# A minibinder for a Desulfovibrionaceae response regulator

The target was a Desulfovibrionaceae response regulator with a CheY-like receiver domain and a winged-helix DNA-binding domain.

Target sequence used: MLRALIVDDDPINTRFLVEILTPYAICDTAGNGHAGLEAFRRALTVGPPYDLILLDVMMPGLDGHRALEGMRHLEHVQGVPSSDAAKVIMISALDDPRTMYRAFFQGQAMSFLPKPFSSETVLQELRKFDLIDSAQ

Starting binder: GLIKLSPEEKKAKFKEIKEKVEMLVNEHEKKYGPGSPEPDEYENYFIKELSKFWTEEEIIEALRNL

The two are predicted to dock like this:
């Protein structure tokens, strides 16, 4: 079972993603970037760490790019090697080249999922990266 | 207008530009640690160079297929 953190300020999105991921993951949710970063920090220090982060880009306050920067910094400070770093899927209604560049190169996201998403598009991304069985 | 390149030339240019940016980001991370804000000129370089031969939609498509 994967351990997943879902960070999105829209509770409709977090509930939908939990329902999709529940067969494959134990899910925690956070309603903003600060709460997401705190949940991530606690998992790194107390354990077990998250395997998968689903992170909305556009959130008031601490946005998804800044939250991800914080998570990568925490991994560095805790000595987490890049091979063990959490796998991050950025989720955004904005899929312009600038937003995607920031996710992939600055944030080291594994993938970028545009809104609107469906159960099928979410699961296809997880299978693409071997997080769940491709046969199902 | 866009610089006219074959599909193979566009793919080779994308790889070259991507590798250069990865090198710049890696050097930045060695100096300041992962998660440090990188200079805006890395992103600006990446987008500007790709825009010479790709439309915005083509850049988005290439990034979706990373």
């Amino acid at each position: 079972m994967l351990r997943a953190l879902i960070v999105d300020d829209d509770p409709i999105n977090t509930r939908f993603l939990v329902e999709i991921l529940t067969p494959y993951a134990i899910c925690d949710t956070a309603g903003n970037g600060h709460a997401g970063l705190e949940a991530f920090r606690r998992a790194l220090t107390v354990g077990p760490p998250y395997d998968l982060i689903l992170l909305d880009v556009m959130m008031p306050g601490l946005d998804g790019h800044r939250a991800l920067e914080g998570m990568r910094h925490l991994e560095h400070v805790q000595g987490v090697p890049s091979s063990d770093a959490a796998k991050v899927i950025m989720i955004s209604a904005l899929d312009d080249p600038r937003t995607m560049y920031r996710a992939f190169f600055q944030g080291q996201a594994m993938s970028f999922l545009p809104k609107p998403f469906s159960s099928e598009t979410v699961l296809q991304e997880l299978r693409k990266f071997d997080l769940i069985d491709s046969a199902q | 207008g866009l610089i006219k390149l074959s599909p193979e030339e566009k793919k080779a240019k994308f790889k070259e530009i991507k590798e250069k940016v990865e090198m710049l980001v890696n050097e930045h991370e060695k100096k300041y640690g992962p998660g440090s804000p990188e200079p805006d000129e890395y992103e600006n370089y990446f987008i500007k160079e790709l825009s010479k031969f790709w439309t915005e939609e083509e850049i988005i498509e290439a990034l979706r297929n990373l």

All structures and binding changes here came from a computational model assessing predicted interfaces, not from measurement.

## Helix 3 and the target's P97

The first design combined G35->N in a binder loop with E56->W in helix 3, and computed binding fell sharply. G35 had only grazed the target's E69 and R72, while E56 had rested against its P97. The model could not place the variant reliably, so the cause stayed unclear.

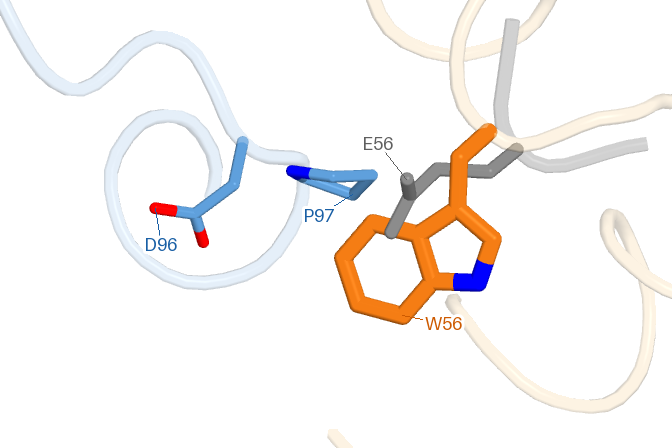
The binder's E56->W near target D96 and P97, with the old side chain gray, the new one orange and target residues blue. Dashes in these pictures mark polar contacts in a single prediction; a bond that most other predictions lack is treated as absent in the text.

Pairing I60->A with L63->Y in helix 3 gave a far poorer predicted binder. I60 had covered target D95, D96 and P97, and L63 had met target M100. No dependable pose emerged. Alanine may have removed useful nonpolar surface, or tyrosine may have crowded the interface.

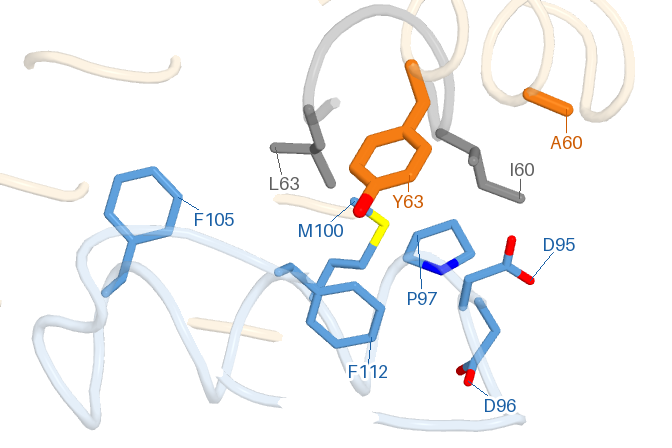
I60->A and L63->Y, laid onto the earlier design's pose, near target D95, D96, P97 and M100.

With I59->V alone, predicted affinity decreased. Both side chains touched the target's P97, but valine is one carbon smaller and probably covered the proline ring less fully.

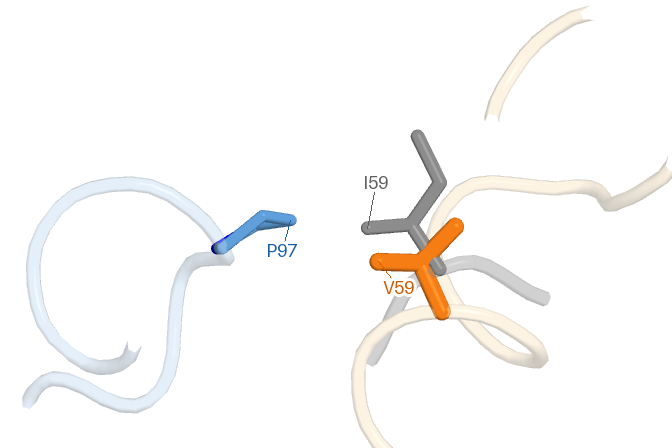
I59->V beside target P97.

## Helices 1 and 2 around the target's F105

E29->R, in helix 1, made computed binding go up. Glutamate had hydrogen-bonded to target Q108. Arginine kept that bond, lay against Q108 and added a hydrogen bond to the backbone of target F105. Its long side chain ends in hydrogen-bond donors, which plausibly suited a backbone carbonyl that glutamate could not use. This became the best design so far.

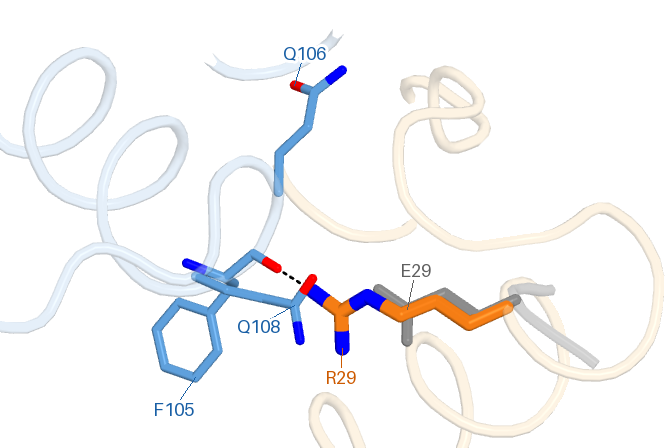
E29->R with target F105, Q106 and Q108.

The next design added F46->Y in helix 2 and was much less likely to bind, by the model. F46 had nestled against the target's aromatic Y101 and F105, whereas the variant had no trustworthy pose. Tyrosine adds only a hydroxyl, which suggests that this spot lacked either room or a partner for a polar group.

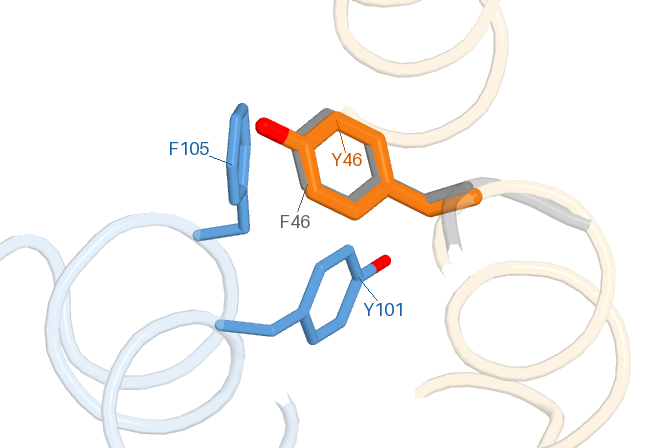
F46->Y beside target Y101 and F105.

Predicted affinity decreased steeply when R29->K was combined with L50->Y in helix 2. Lysine traded arginine's contacts with target F105 and Q108 for a hydrogen bond to the backbone of Q106. L50 had made no consistent contact, while tyrosine reached target P97. Either the altered bonding or the added bulk could have been responsible.

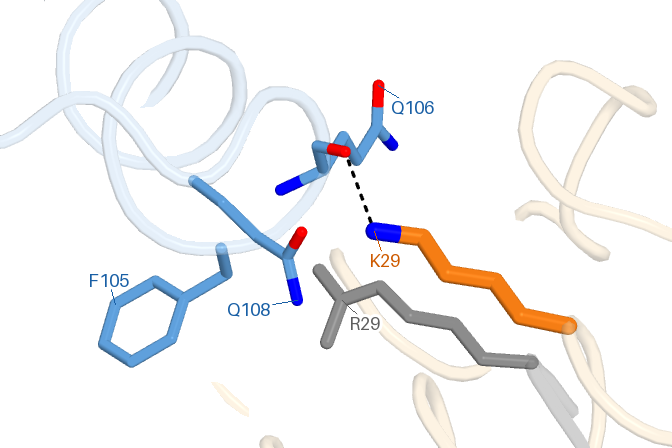
R29->K with target F105, Q106 and Q108.

The helix 1 replacement V25->A was superior by the score and joined R29 in the best design so far. Valine had brushed target Y101 and F105, alanine brushed only F105, and the binder's R29 lost its hydrogen bond to target Q108. These contacts did not explain the gain, though a smaller side chain may have let its neighbours settle.

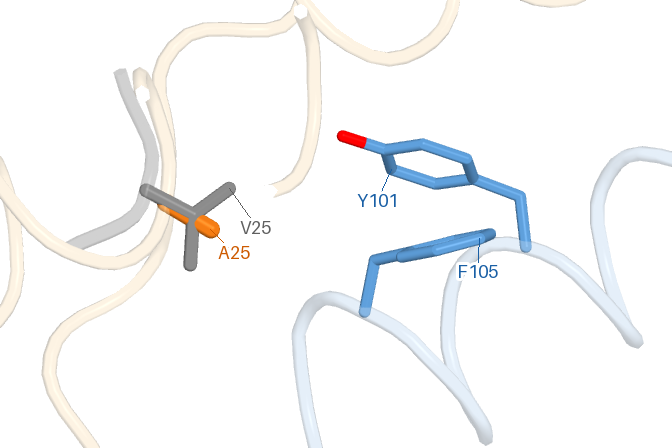
V25->A near target Y101 and F105.

One helical turn away, V21->I left computed binding essentially unchanged and was not kept at this step. Isoleucine lay against target Y101 and F105 just as valine had, so the aromatic pair seemed to accept either branched hydrophobic residue.

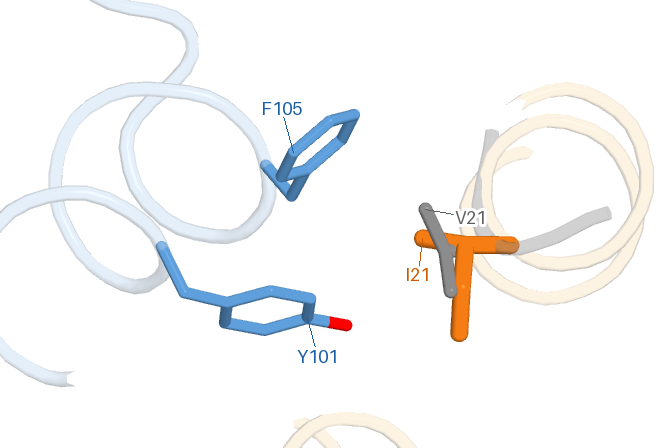
V21->I beside target Y101 and F105.

## The loop and helix 2 near the target's R98

A design carrying E38->N in the loop and E43->A in helix 2 was far inferior by the score. E38 had hydrogen-bonded to target Y101 and leaned on Q106. E43 had lain against target R98 and Y101, forming a salt bridge with the arginine. Losing that charge pair was a plausible cost, but the variant's pose was uncertain and the two effects could not be separated.

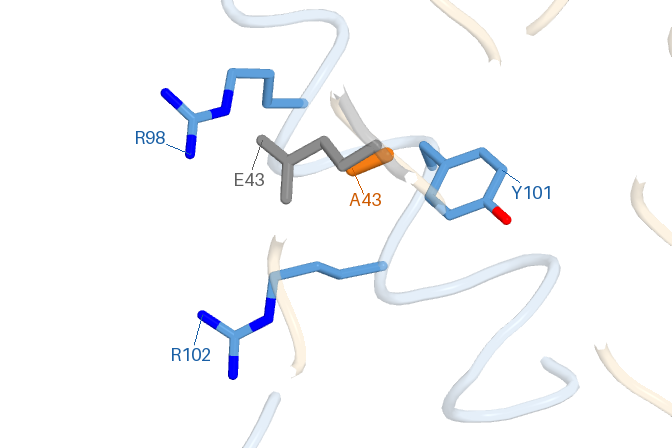
E43->A with target R98, Y101 and R102.

After E43->D alone, computed binding went down. Aspartate retained the salt bridge to target R98 and still touched R98 and Y101, so no lost contact accounted for the drop. Glutamate's extra methylene may have allowed better geometry, as keeping a charge does not guarantee keeping its reach.

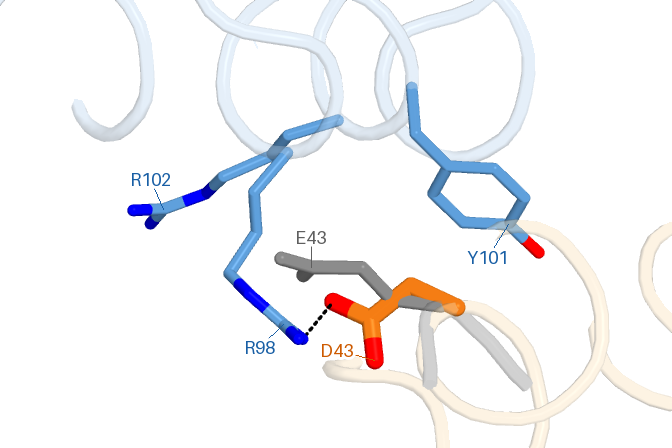
E43->D with target R98, Y101 and R102.

## Helix 3 and the target's M100

L63->F produced a poorer predicted binder. Leucine had rested on target M100, while phenylalanine also reached P97, Y101, F104 and F105. Meanwhile the binder's I47 lost contact with target R98. The rigid ring may have disturbed the neighbouring helix, so touching more residues need not mean fitting better.

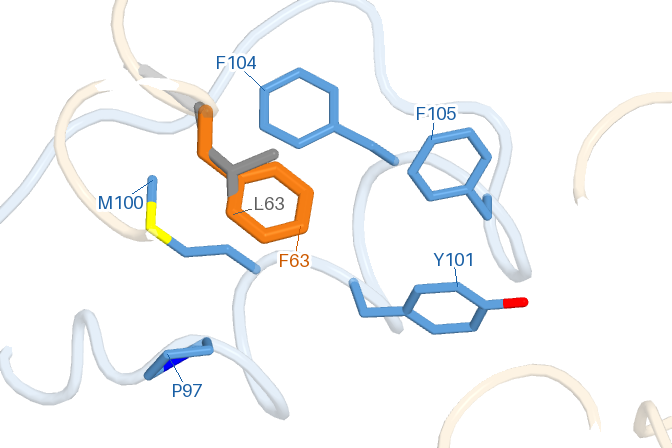
L63->F among target P97, M100, Y101, F104 and F105.

Predicted affinity held about steady with I60->V, and isoleucine stayed. Valine gave up contact with target D95 but kept D96, P97 and M100, suggesting that touching D95 from here contributed little.

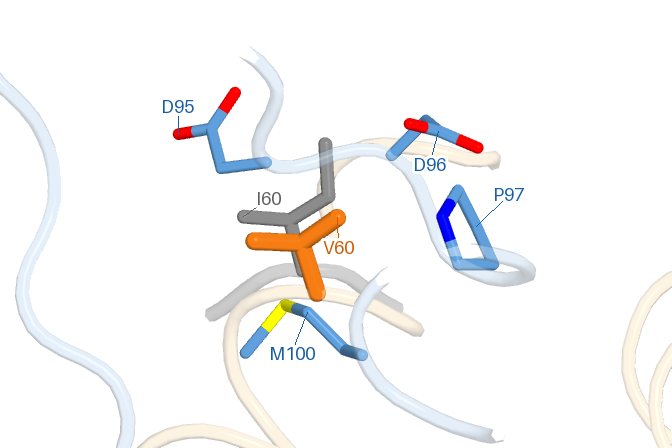
I60->V near target D95, D96, P97 and M100.

## Helix 1 and the loop near the target's Q106 and H76

Combining V21->I with E38->L increased predicted affinity, and both were carried into the best design so far. I21 kept valine's contacts with target Y101 and F105. L38 lost glutamate's hydrogen bond to target Y101, but stayed against Q106 and bonded to it through its own backbone. Elsewhere, the binder's E43 gained a backbone hydrogen bond to target Y101, and its P34 lost contact with target R72.

Because V21->I alone had been neutral, E38->L probably drove the gain, although the two may have cooperated. Leucine could have offered nonpolar surface without the cost of partly burying a charge.

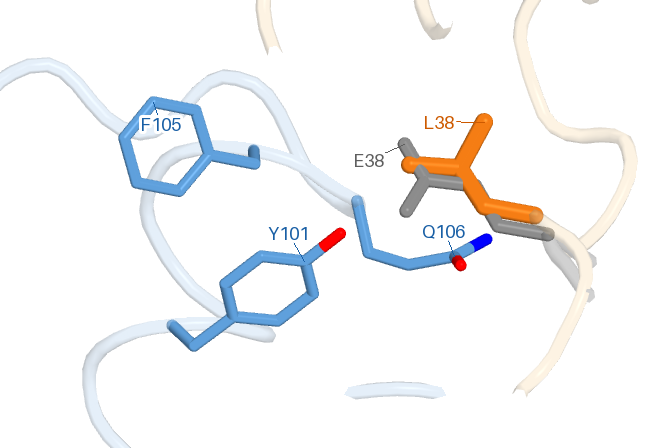
E38->L with target Y101, F105 and Q106.

The loop replacement P34->S was about equal by the score and was not adopted. Proline had leaned on target H76, whereas serine hydrogen-bonded to the backbone of target R72. One modest interaction apparently stood in for another.

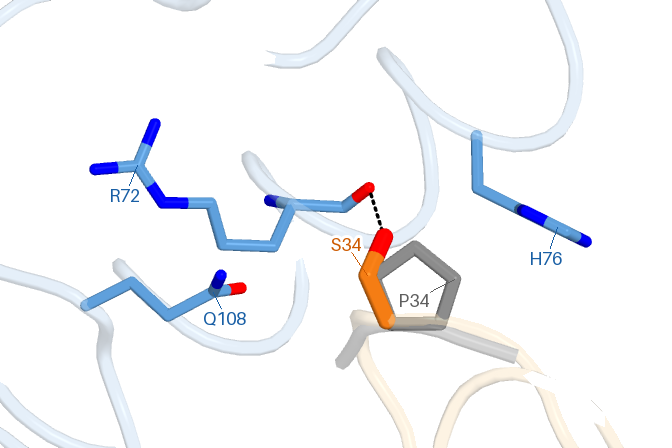
P34->S near target R72, H76 and Q108.

With R29->I, the design was less likely to bind, by the model. Arginine's hydrogen bond to the target's F105 backbone disappeared, and isoleucine only skimmed Q108. This fitted the idea that the position benefits from a long hydrogen-bond donor.

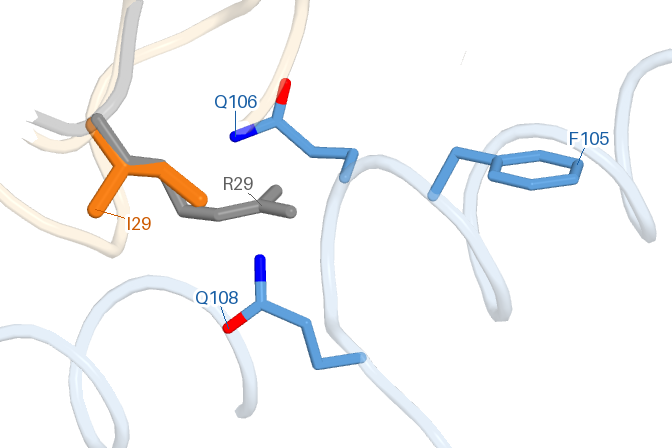
R29->I with target F105, Q106 and Q108.

## The flanks at the target's D95 and H76

Computed binding went down when L63->F was paired with R64->Q in helix 3. Phenylalanine spread from target M100 onto Y101, F104 and F105. R64 had formed a salt bridge with target D95 and rested on M100, while glutamine made only glancing contacts. The binder's P34 also regained contact with target R72. Since L63->F had already been unfavourable alone, the salt bridge's worth remained unresolved.

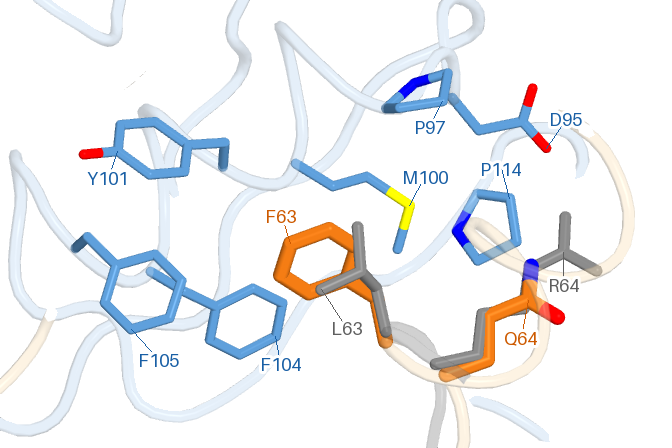
L63->F and R64->Q near target D95, M100, Y101, F104 and F105.

P34->W together with I59->M made a much poorer predicted binder. Tryptophan kept proline's contact with target H76, hydrogen-bonded to it and reached Q108, while methionine stayed on target P97. The binder's R29, L63 and R64 gained contacts with the target's Q106 backbone, P97 and P114, respectively, but its I60 lost target D95 and D96. The binder may have shifted unfavourably, though neither replacement could be singled out.

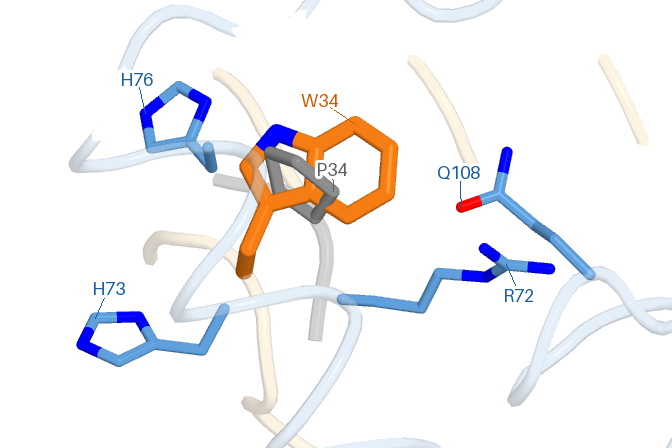
P34->W near target R72, H73, H76 and Q108.

## The whole interface

The best design overall carried V21->I, V25->A, E29->R and E38->L. It was a far better predicted binder than the start, and its interface was modelled with confidence.

Final binder: GLIKLSPEEKKAKFKEIKEKIEMLANEHRKKYGPGSPLPDEYENYFIKELSKFWTEEEIIEALRNL

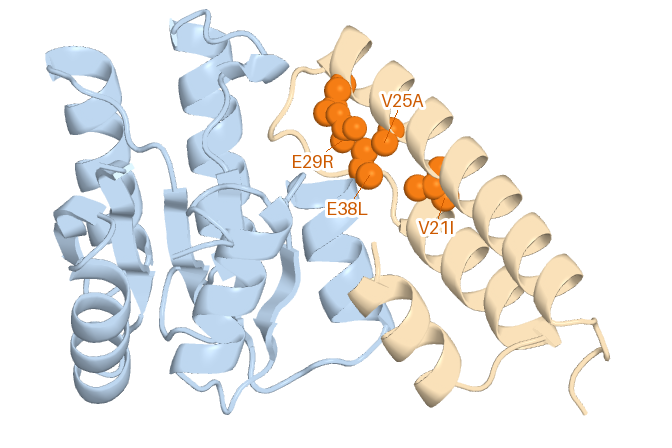
The final complex, with the target pale blue, the binder pale orange and side chains that differ from the start as orange spheres.

The predictions favoured a closely fitted hydrophobic core. On the binder, that meant phenylalanine at 46 and valine or isoleucine at 21 against target Y101 and F105, with a small alanine nearby at 25. Along target P97 and M100, it meant isoleucine at 59, isoleucine or valine at 60, and leucine at 63.

Around that core, the model preferred arginine at 29 for the target's F105 backbone and Q108, leucine at 38 beside target Q106, and glutamate at 43 opposite target R98. Position 34 accepted proline or serine. The predictions argued against adding a hydroxyl at 46, placing an aromatic ring at 63, shortening the side chains at 43 or 59, and giving up arginine's reach at 29.